Designing a Small Binder for a DUF5069 Protein: A Trial-by-Trial Workshop

The target is a DUF5069 domain-containing protein from a Poribacteria bacterium, and the binder is a 71-residue, three-helix miniprotein.

Target sequence: MNIRSPYDQLAGCTWFARIVDKIRRDQEGTLGEVYQEYLCNPSATDGLFLYFFDIDSDDLVDKVCEGLTDEELERWFLGLEEATPEMIRDWNNFGVTLGTKGPRARLKFEEALQTIYSGRDDPDVQTFYDLIDWDEGRFPNPKREQYFA
Starting binder sequence: MKKKVLPKKEAMEKVRKIIKKLAEEAKAEGGYSKKQIKALVYFDMMKEVFENPEFAKVSKKDVKEEIKKAL

Modelled complex:
Amino acid sequence: MNIRSPYDQLAGCTWFARIVDKIRRDQEGTLGEVYQEYLCNPSATDGLFLYFFDIDSDDLVDKVCEGLTDEELERWFLGLEEATPEMIRDWNNFGVTLGTKGPRARLKFEEALQTIYSGRDDPDVQTFYDLIDWDEGRFPNPKREQYFA
Amino acid sequence: MKKKVLPKKEAMEKVRKIIKKLAEEAKAEGGYSKKQIKALVYFDMMKEVFENPEFAKVSKKDVKEEIKKAL
Repeated sequence: MNIRSPYDQLAGCTWFARIVDKIRRDQEGTLGEVYQEYLCNPSATDGLFLYFFDIDSDDLVDKVCEGLTDEELERWFLGLEEATPEMIRDWNNFGVTLGTKGPRARLKFEEALQTIYSGRDDPDVQTFYDLIDWDEGRFPNPKREQYFA
Repeated sequence: MKKKVLPKKEAMEKVRKIIKKLAEEAKAEGGYSKKQIKALVYFDMMKEVFENPEFAKVSKKDVKEEIKKAL
């Protein structure tokens, strides 16, 4: 699997590396059908990321499909009005804790365990980011430690 | 049991009510920043829009604008 972890960063921002990799795979015709369903979906984590930084999915897709490098995408992202250091920190704290805060988030996490990610039973898998790493063979992911130490 | 597509005006009235409820619930949980609350509300509202045919005339832009008005 050549899609980066939710914990990987571009421009200091978690999830960004992952959504870029998914778009690149979709452009190449190598993105799996399940991933295609969630790509830039407003009711999935891609949608949360895009909303948080006020990014139109078509604009991000266009930039990636133009063949911009990771460095070029970072510069583009940091030029966005909403991509301030404060907002990036706020997103990182929010994103890495998805599935742990409040009854609604916990319910969504449990629903994902019973539907999309059935068979996951490791009690150390606590967040949506962890669940994805588990499903993709990266759990436990040492990179998560910096967010929860 | 086919759900009917609502006229845009009726759909938006329902959307506003749901957004208000979602915002109240997120605030009551505590521990979220203002932007995080907006993101949670957007996520949940867009799930309703995606999954419910009666909201077929409701766009992402409509939802974003209503969240700005409510929060």

Every structure and every outcome here is a structure prediction model's opinion of the interface; nothing has been measured at the bench.

The target site mixes three kinds of surface. Its greasy part is formed by Tyr51, Phe52, Met87 and Phe94. Beside it lie acidic Glu82 and Asp90, and a basic edge made of Lys101, Arg104 and Lys108. A loop from Asn41 to Ala44 borders the rest.

In the starting binder, helix 1 sends Glu25 and Glu29 toward Arg104. The following loop places Gly31, Tyr32 and Ser33 near Lys101 and Asp90. Helix 2 covers the greasy part with Lys35, Gln36, Ala39 and Tyr42, among others, while helix 3 adds Lys60 against Pro42 and Lys64 against Tyr51. This binder is the first reference. A trial that beats the reference replaces it.

Trial 1. What happens with arginine in place of Tyr32 in the loop, and glutamate in place of Lys35, phenylalanine in place of Lys38 and histidine in place of Phe50, all on helix 2? Result: predicted affinity falls sharply, and the reference stays. Lys35 had paired with the target's Glu82 and lain against Phe52 and Met87, while Tyr32 had bonded to the backbone of Lys101. The model finds no trustworthy placement for the new version, so its contacts cannot be read. Glutamate near Glu82 and Asp90 probably suffers charge repulsion, but four replacements share the blame.

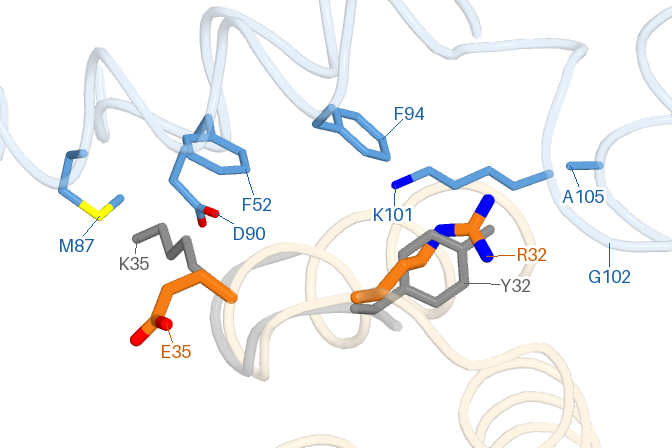
Close-up of glutamate in place of Lys35 and arginine in place of Tyr32, old side chains gray, new ones orange, and target residues including Phe52, Met87, Asp90 and Lys101 blue. These views use one predicted model apiece and draw its polar contacts as dashes; only those that persist from model to model count as bonds in the text.

Trial 2. How does the binder fare with serine in place of Glu25, phenylalanine in place of Tyr32, alanine in place of Gln36 and histidine in place of Phe43? Result: it is expected to be a weaker binder, so the reference is kept. Ser25 loses the salt bridge to Arg104, Phe32 trades Lys101 for Phe94, and Ala36 gives up both hydrogen bonds to Asp90. His43 still rests against Ser43, Ala44 and Leu48 and gains a hydrogen bond to the backbone of Ser43. The likeliest cause is the loss of polar partners, though no single replacement can be singled out.

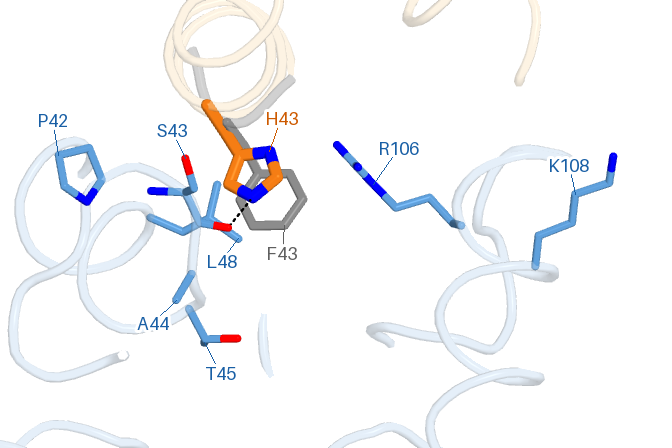
Close-up of histidine in place of Phe43, near the target's Ser43, Ala44, Leu48 and Lys108.

Trial 3. What do phenylalanine in place of Ala39 and serine in place of Tyr42 do on helix 2? Result: the modelled interface deteriorates badly, and the reference is unchanged. Ala39 had nestled among Tyr51, Phe52 and Phe94, and Tyr42 had lain against Pro42 and Tyr51. The new pair yields no dependable pose. Phenylalanine may be too bulky for the space alanine filled, and serine too small to replace an aromatic ring; the trial cannot separate the two.

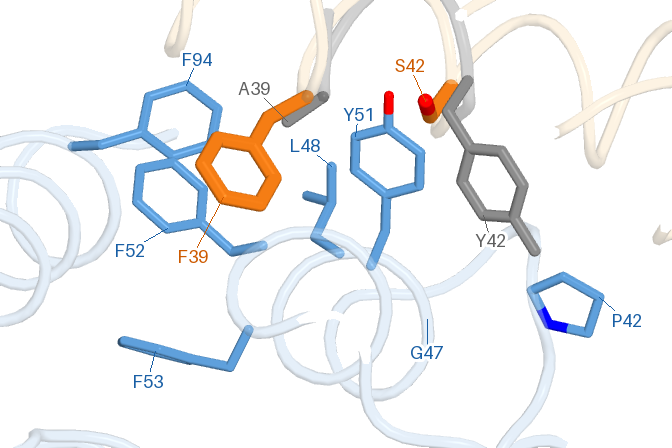
Close-up of phenylalanine in place of Ala39 and serine in place of Tyr42, laid onto the earlier design's pose, with the target's Pro42, Tyr51, Phe52 and Phe94.

Trial 4. What changes with glutamine in place of Glu29 on helix 1 and arginine in place of Lys64 on helix 3? Result: predicted binding is greatly reduced, and the reference stands. Glu29 had hydrogen-bonded to the backbone of Arg104; Gln29 bonds to that of Gly102 instead. Arg64 keeps Tyr51 and even gains a salt bridge with Asp54. Elsewhere, the binder's Lys21 now sits near Arg104, and Tyr32 loses its bond to Lys101. Removing a negative charge beside Arg104 may hurt, but the size of the drop is not fully explained.

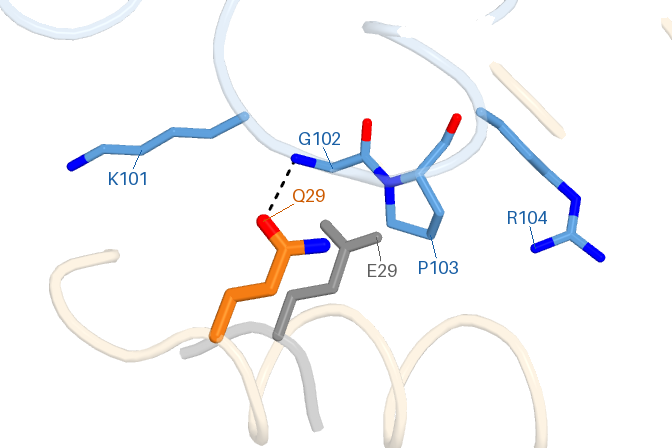
Close-up of glutamine in place of Glu29, with the target's Lys101, Gly102, Pro103 and Arg104.

Trial 5. Can helix 1 take arginine in place of Glu25 and tryptophan in place of Glu29? Result: predicted affinity falls, and neither replacement is carried forward. Arg25 touches Pro103 but no longer pairs with Arg104. Trp29 keeps Gly102 and Pro103 yet loses the hydrogen bond to the backbone of Arg104. The binder's Asp44 also loses its salt bridge to Lys108. Swapping acidic groups for a basic and a neutral one probably suits this basic edge poorly.

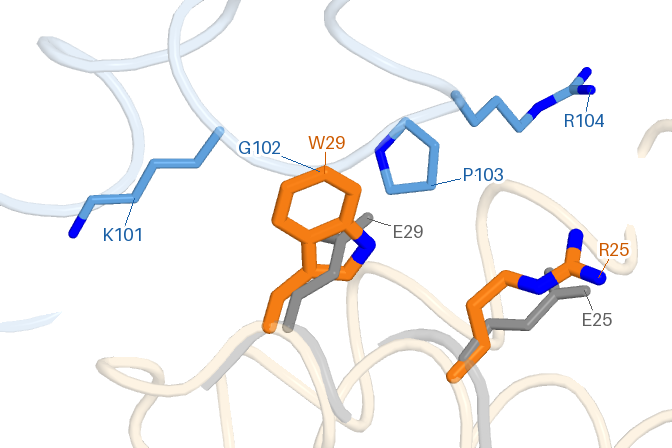
Close-up of tryptophan in place of Glu29 and arginine in place of Glu25, around the target's Gly102, Pro103 and Arg104.

Trial 6. What follows from lysine in place of Leu22, isoleucine in place of Ala39, leucine in place of Phe43 and valine in place of Ile67? Result: the design is expected to be a much weaker binder, and the reference holds. Ala39 and Phe43 had made the main contacts, against Tyr51, Phe52 and Phe94 and against Ser43, Ala44, Leu48 and Lys108 respectively; Leu22 and Ile67 had only grazed the target. No reliable pose emerges. Extra bulk at position 39 is a plausible problem, but the cause stays open.

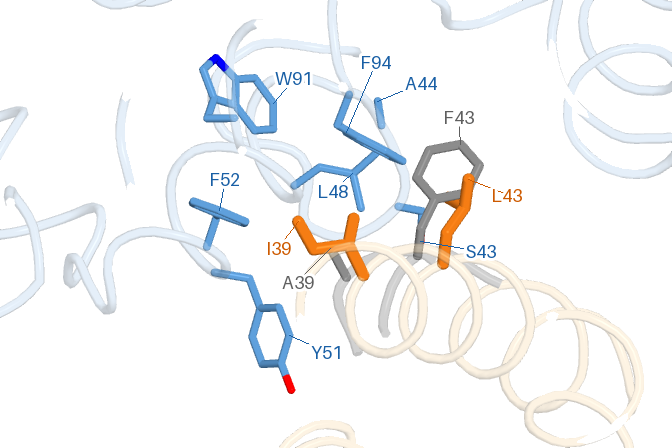
Close-up of leucine in place of Phe43 and isoleucine in place of Ala39, near the target's Ala44, Leu48, Tyr51 and Phe52.

Trial 7. How well does the binder tolerate proline in place of Glu25 and leucine in place of Ala39? Result: predicted binding collapses, leaving the reference as it was. Glu25's salt bridge to Arg104 and Ala39's snug fit are both at stake, and the model cannot place the result with confidence. Proline tends to disrupt helices, and leucine is larger than alanine, so either could be responsible.

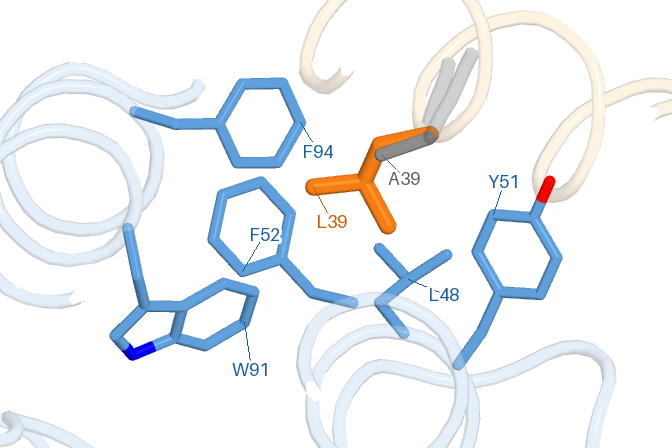
Close-up of leucine in place of Ala39, facing the target's Leu48, Tyr51, Phe52 and Phe94.

Trial 8. What is the effect of leucine in place of Tyr32 together with arginine in place of Lys64? Result: the modelled interface is worse, and the reference remains. Leu32 only brushes Lys101 and cannot make the tyrosine's hydrogen bond to its backbone. Arg64 still sits against Tyr51. New salt bridges appear from the binder's Glu29 to Arg106 and Glu48 to Arg104, but Asp44 loses its own with Arg104, and Lys38 and Tyr42 each drop a contact. Leucine's lack of a polar group may contribute.

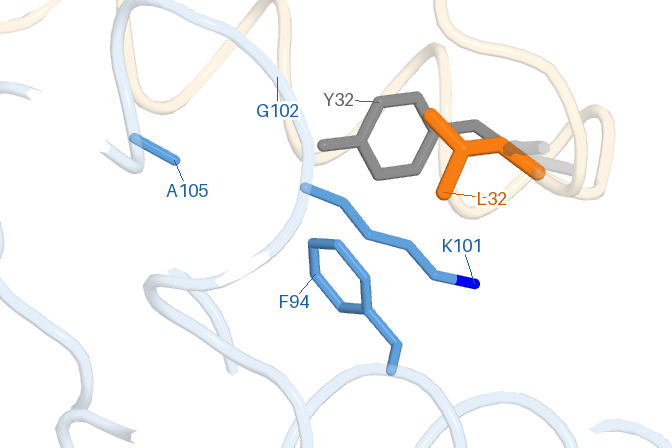
Close-up of leucine in place of Tyr32, with the target's Phe94, Lys101, Gly102 and Ala105.

Trial 9. What comes of phenylalanine in place of Lys38 and glutamine in place of Lys47? Result: predicted affinity drops steeply, and the reference is retained. Lys38 had lain along Tyr51, whereas Lys47 had merely skimmed Ser43. With no trustworthy pose, the old contacts do not show why the drop is so large. Trading a charged chain for a greasy one at position 38 is a possible factor.

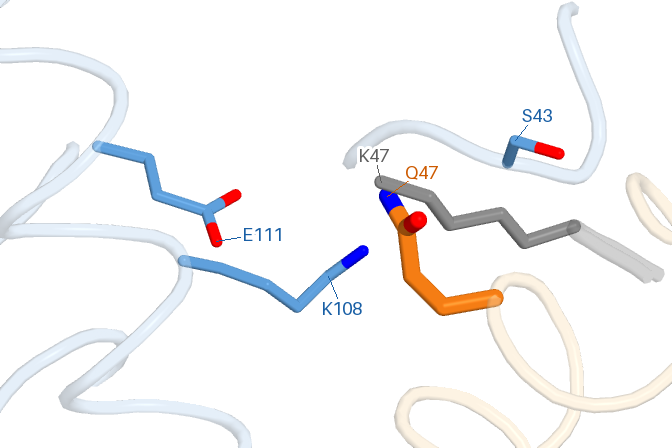
Close-up of glutamine in place of Lys47, near the target's Ser43, Lys108 and Glu111.

Trial 10. Do tryptophan in place of Gly31, valine in place of Lys35, phenylalanine in place of Gln36 and tyrosine in place of Lys60 suit the site? Result: the design is predicted to bind far more weakly, and the reference persists. Gly31 had used its backbone to bond to Lys101, Lys35 had paired with Glu82, and Gln36 had bonded to Asp90. No dependable arrangement replaces them. Valine and phenylalanine cannot supply the lost polar contacts, a likely part of the trouble.

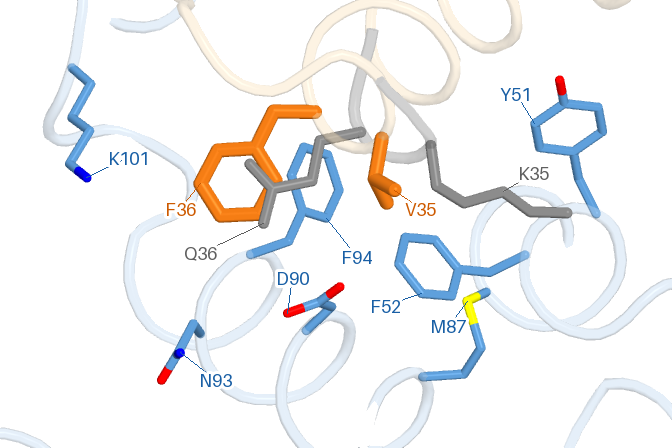
Close-up of phenylalanine in place of Gln36 and valine in place of Lys35, with the target's Phe52, Met87, Asp90 and Phe94.

Trial 11. What happens with valine in place of Ala26 and histidine in place of Phe43? Result: predicted binding is improved, and both replacements enter the reference. Ala26 had no steady contact, and Val26 just grazes Arg104. His43 gives up Lys108 but keeps Ser43, Ala44 and Leu48 and adds a hydrogen bond to the backbone of Ser43. Glu29 also comes to rest against Arg104. A ring with polar atoms may suit this loop better than a purely greasy one, though valine shares any credit.

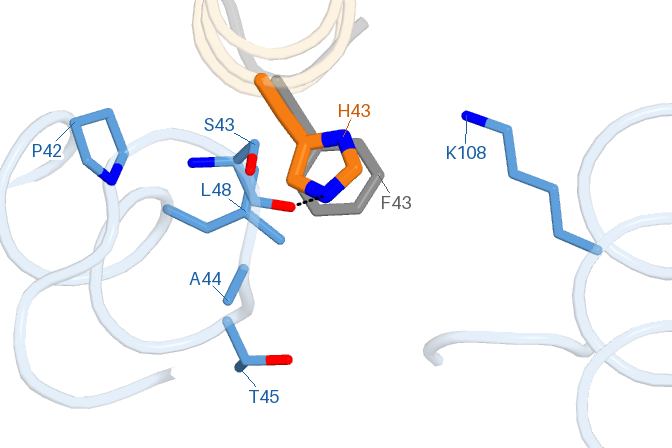
Close-up of histidine in place of Phe43, around the target's Ser43, Ala44, Leu48 and Lys108.

Trial 12. How does the new reference respond to aspartate in place of Lys35, tyrosine in place of both Met46 and Lys47, and valine in place of Ile67? Result: the modelled interface deteriorates severely, and all four are dropped. Asp35 still touches Phe52 and Met87 but loses the salt bridge to Glu82 and sits near Asp90, a like charge. Tyr46 moves from Pro42 to Ser43, and Tyr47 scarcely reaches the target. New salt bridges from Lys64 and Lys68 to Asp54 do not rescue the ranking. Repulsion at position 35 is a reasonable suspect.

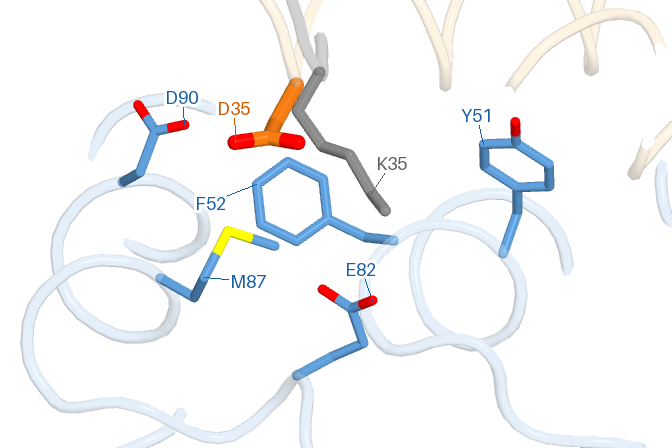
Close-up of aspartate in place of Lys35, with the target's Phe52, Glu82, Met87 and Asp90.

Trial 13. What do phenylalanine in place of Tyr42, methionine in place of Phe50, serine in place of Lys60 and valine in place of Ile67 bring? Result: the design is expected to be a stronger binder, and all four join the reference. Phe42 keeps the tyrosine's contacts with Pro42 and Tyr51. Met50 reaches Asn41 as well as Pro42, Ser60 still meets Pro42, and Val67 grazes Tyr51 as before. Met46 gains Ser43, and Lys64 gains a salt bridge with Asp54. The added contacts may explain the gain, but not which replacement earns it.

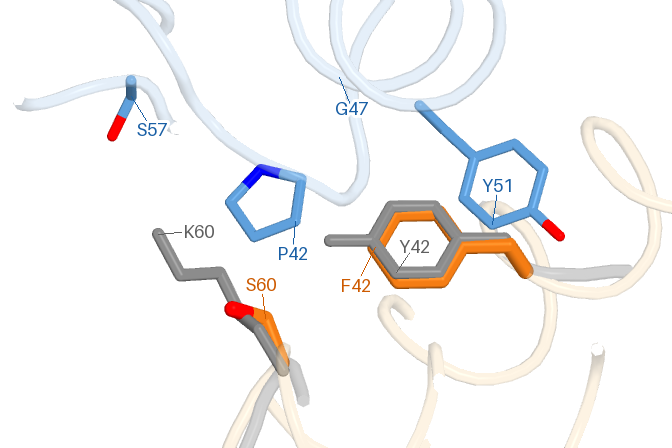
Close-up of phenylalanine in place of Tyr42 and serine in place of Lys60, near the target's Pro42, Gly47, Tyr51 and Ser57.

Trial 14. Is anything altered by phenylalanine in place of Leu22 and alanine in place of Ser60? Result: predicted binding is essentially unchanged, and the reference keeps its place. Phe22, like Leu22, only skims Arg104. Ala60 loses the serine's contact with Pro42, which suggests that this contact carries little weight.

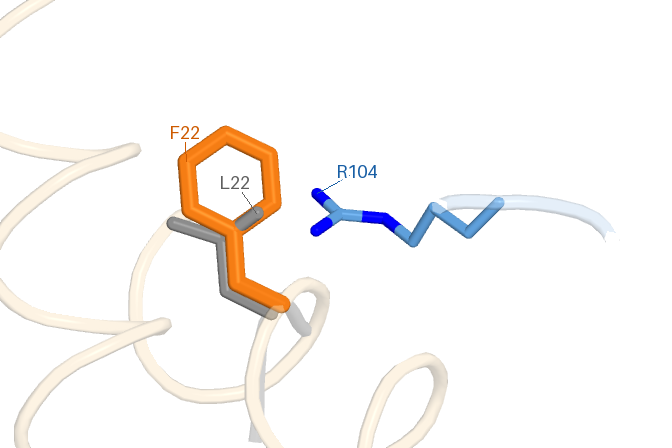
Close-up of phenylalanine in place of Leu22, beside the target's Arg104.

Trial 15. What results from arginine in place of Tyr32, threonine in place of Val41, asparagine in place of Asp44 and arginine in place of Met50? Result: predicted affinity stays level, so the reference does not change. Arg32 still lies against Lys101, and position 41 touches nothing either way. Asn44 loses the salt bridges to Arg104 and Lys108, and Glu29 loses its contacts with Arg104. Arg50 leaves Asn41 and Pro42 but pairs with the target's Glu37. That new charge pair may offset some losses, yet the contacts do not fully explain the tie.

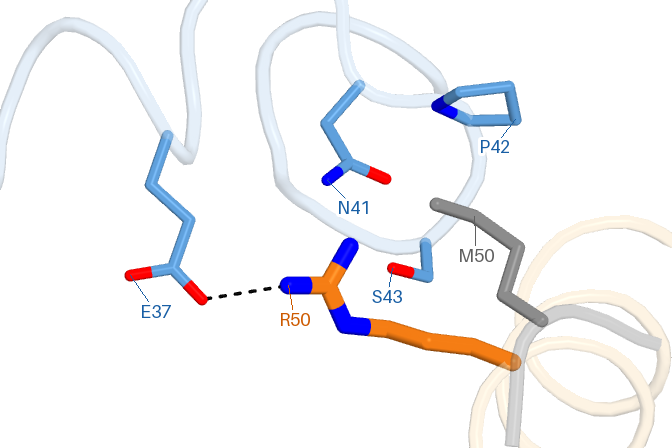
Close-up of arginine in place of Met50, with the target's Glu37, Asn41, Pro42 and Ser43.

Trial 16. Can arginine in place of Lys35 and glutamine in place of Phe42 hold the interface? Result: the modelled interface is much poorer, and the reference stays put. Arg35 keeps its hydrogen bond to the backbone of Phe52 and its contacts with Phe52 and Met87, but not the salt bridge to Glu82. Gln42 holds Tyr51 and loses Pro42. Gln36 and Lys38 also lose greasy contacts. Keeping a positive charge at position 35 is evidently not enough here, and losing the aromatic ring at 42 may add to the damage.

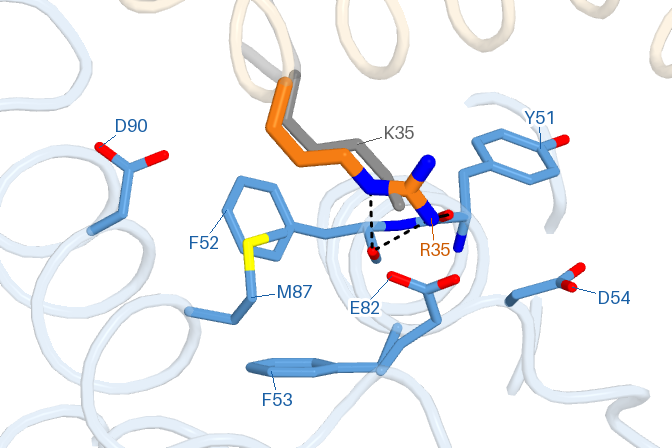
Close-up of arginine in place of Lys35, around the target's Phe52, Glu82, Met87 and Asp90.

The best design is therefore the reference from Trial 13. It carries Val26, Phe42, His43, Met50, Ser60 and Val67, and is predicted to bind far better than the start.

Final binder sequence: MKKKVLPKKEAMEKVRKIIKKLAEEVKAEGGYSKKQIKALVFHDMMKEVMENPEFAKVSSKDVKEEVKKAL

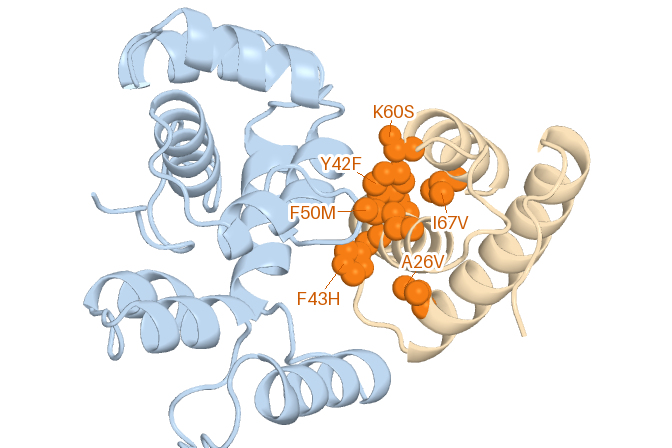
The whole final complex, target pale blue and binder pale orange, with the side chains that differ from the start as orange spheres.

What does this target want from a binder? The predictions favor lysine at position 35, reaching Glu82 while lying along Phe52 and Met87; glutamate, valine, aspartate and arginine there all accompany large drops. They favor small alanine at 39, since phenylalanine, isoleucine and leucine all fare badly, and an aromatic ring at 42, where phenylalanine serves but serine and glutamine do not. Histidine at 43 suits the Ser43 loop. Each of these lessons comes from combined replacements, so none is proven alone.

Acidic side chains at 25 and 29 fit the basic edge near Arg104, and Gln36 fits Asp90; every trial that replaces them scores lower, always in company. Asp44 looks helpful by charge, yet its loss is tolerated once. Tyr32 is similarly uncertain, because arginine there appears in both a poor trial and a level one. Positions 50 and 60 seem more forgiving: methionine or arginine passes at 50, and serine or alanine at 60. The things to avoid are acidic groups facing Glu82 and Asp90, basic ones crowding Arg104, and extra bulk at 39.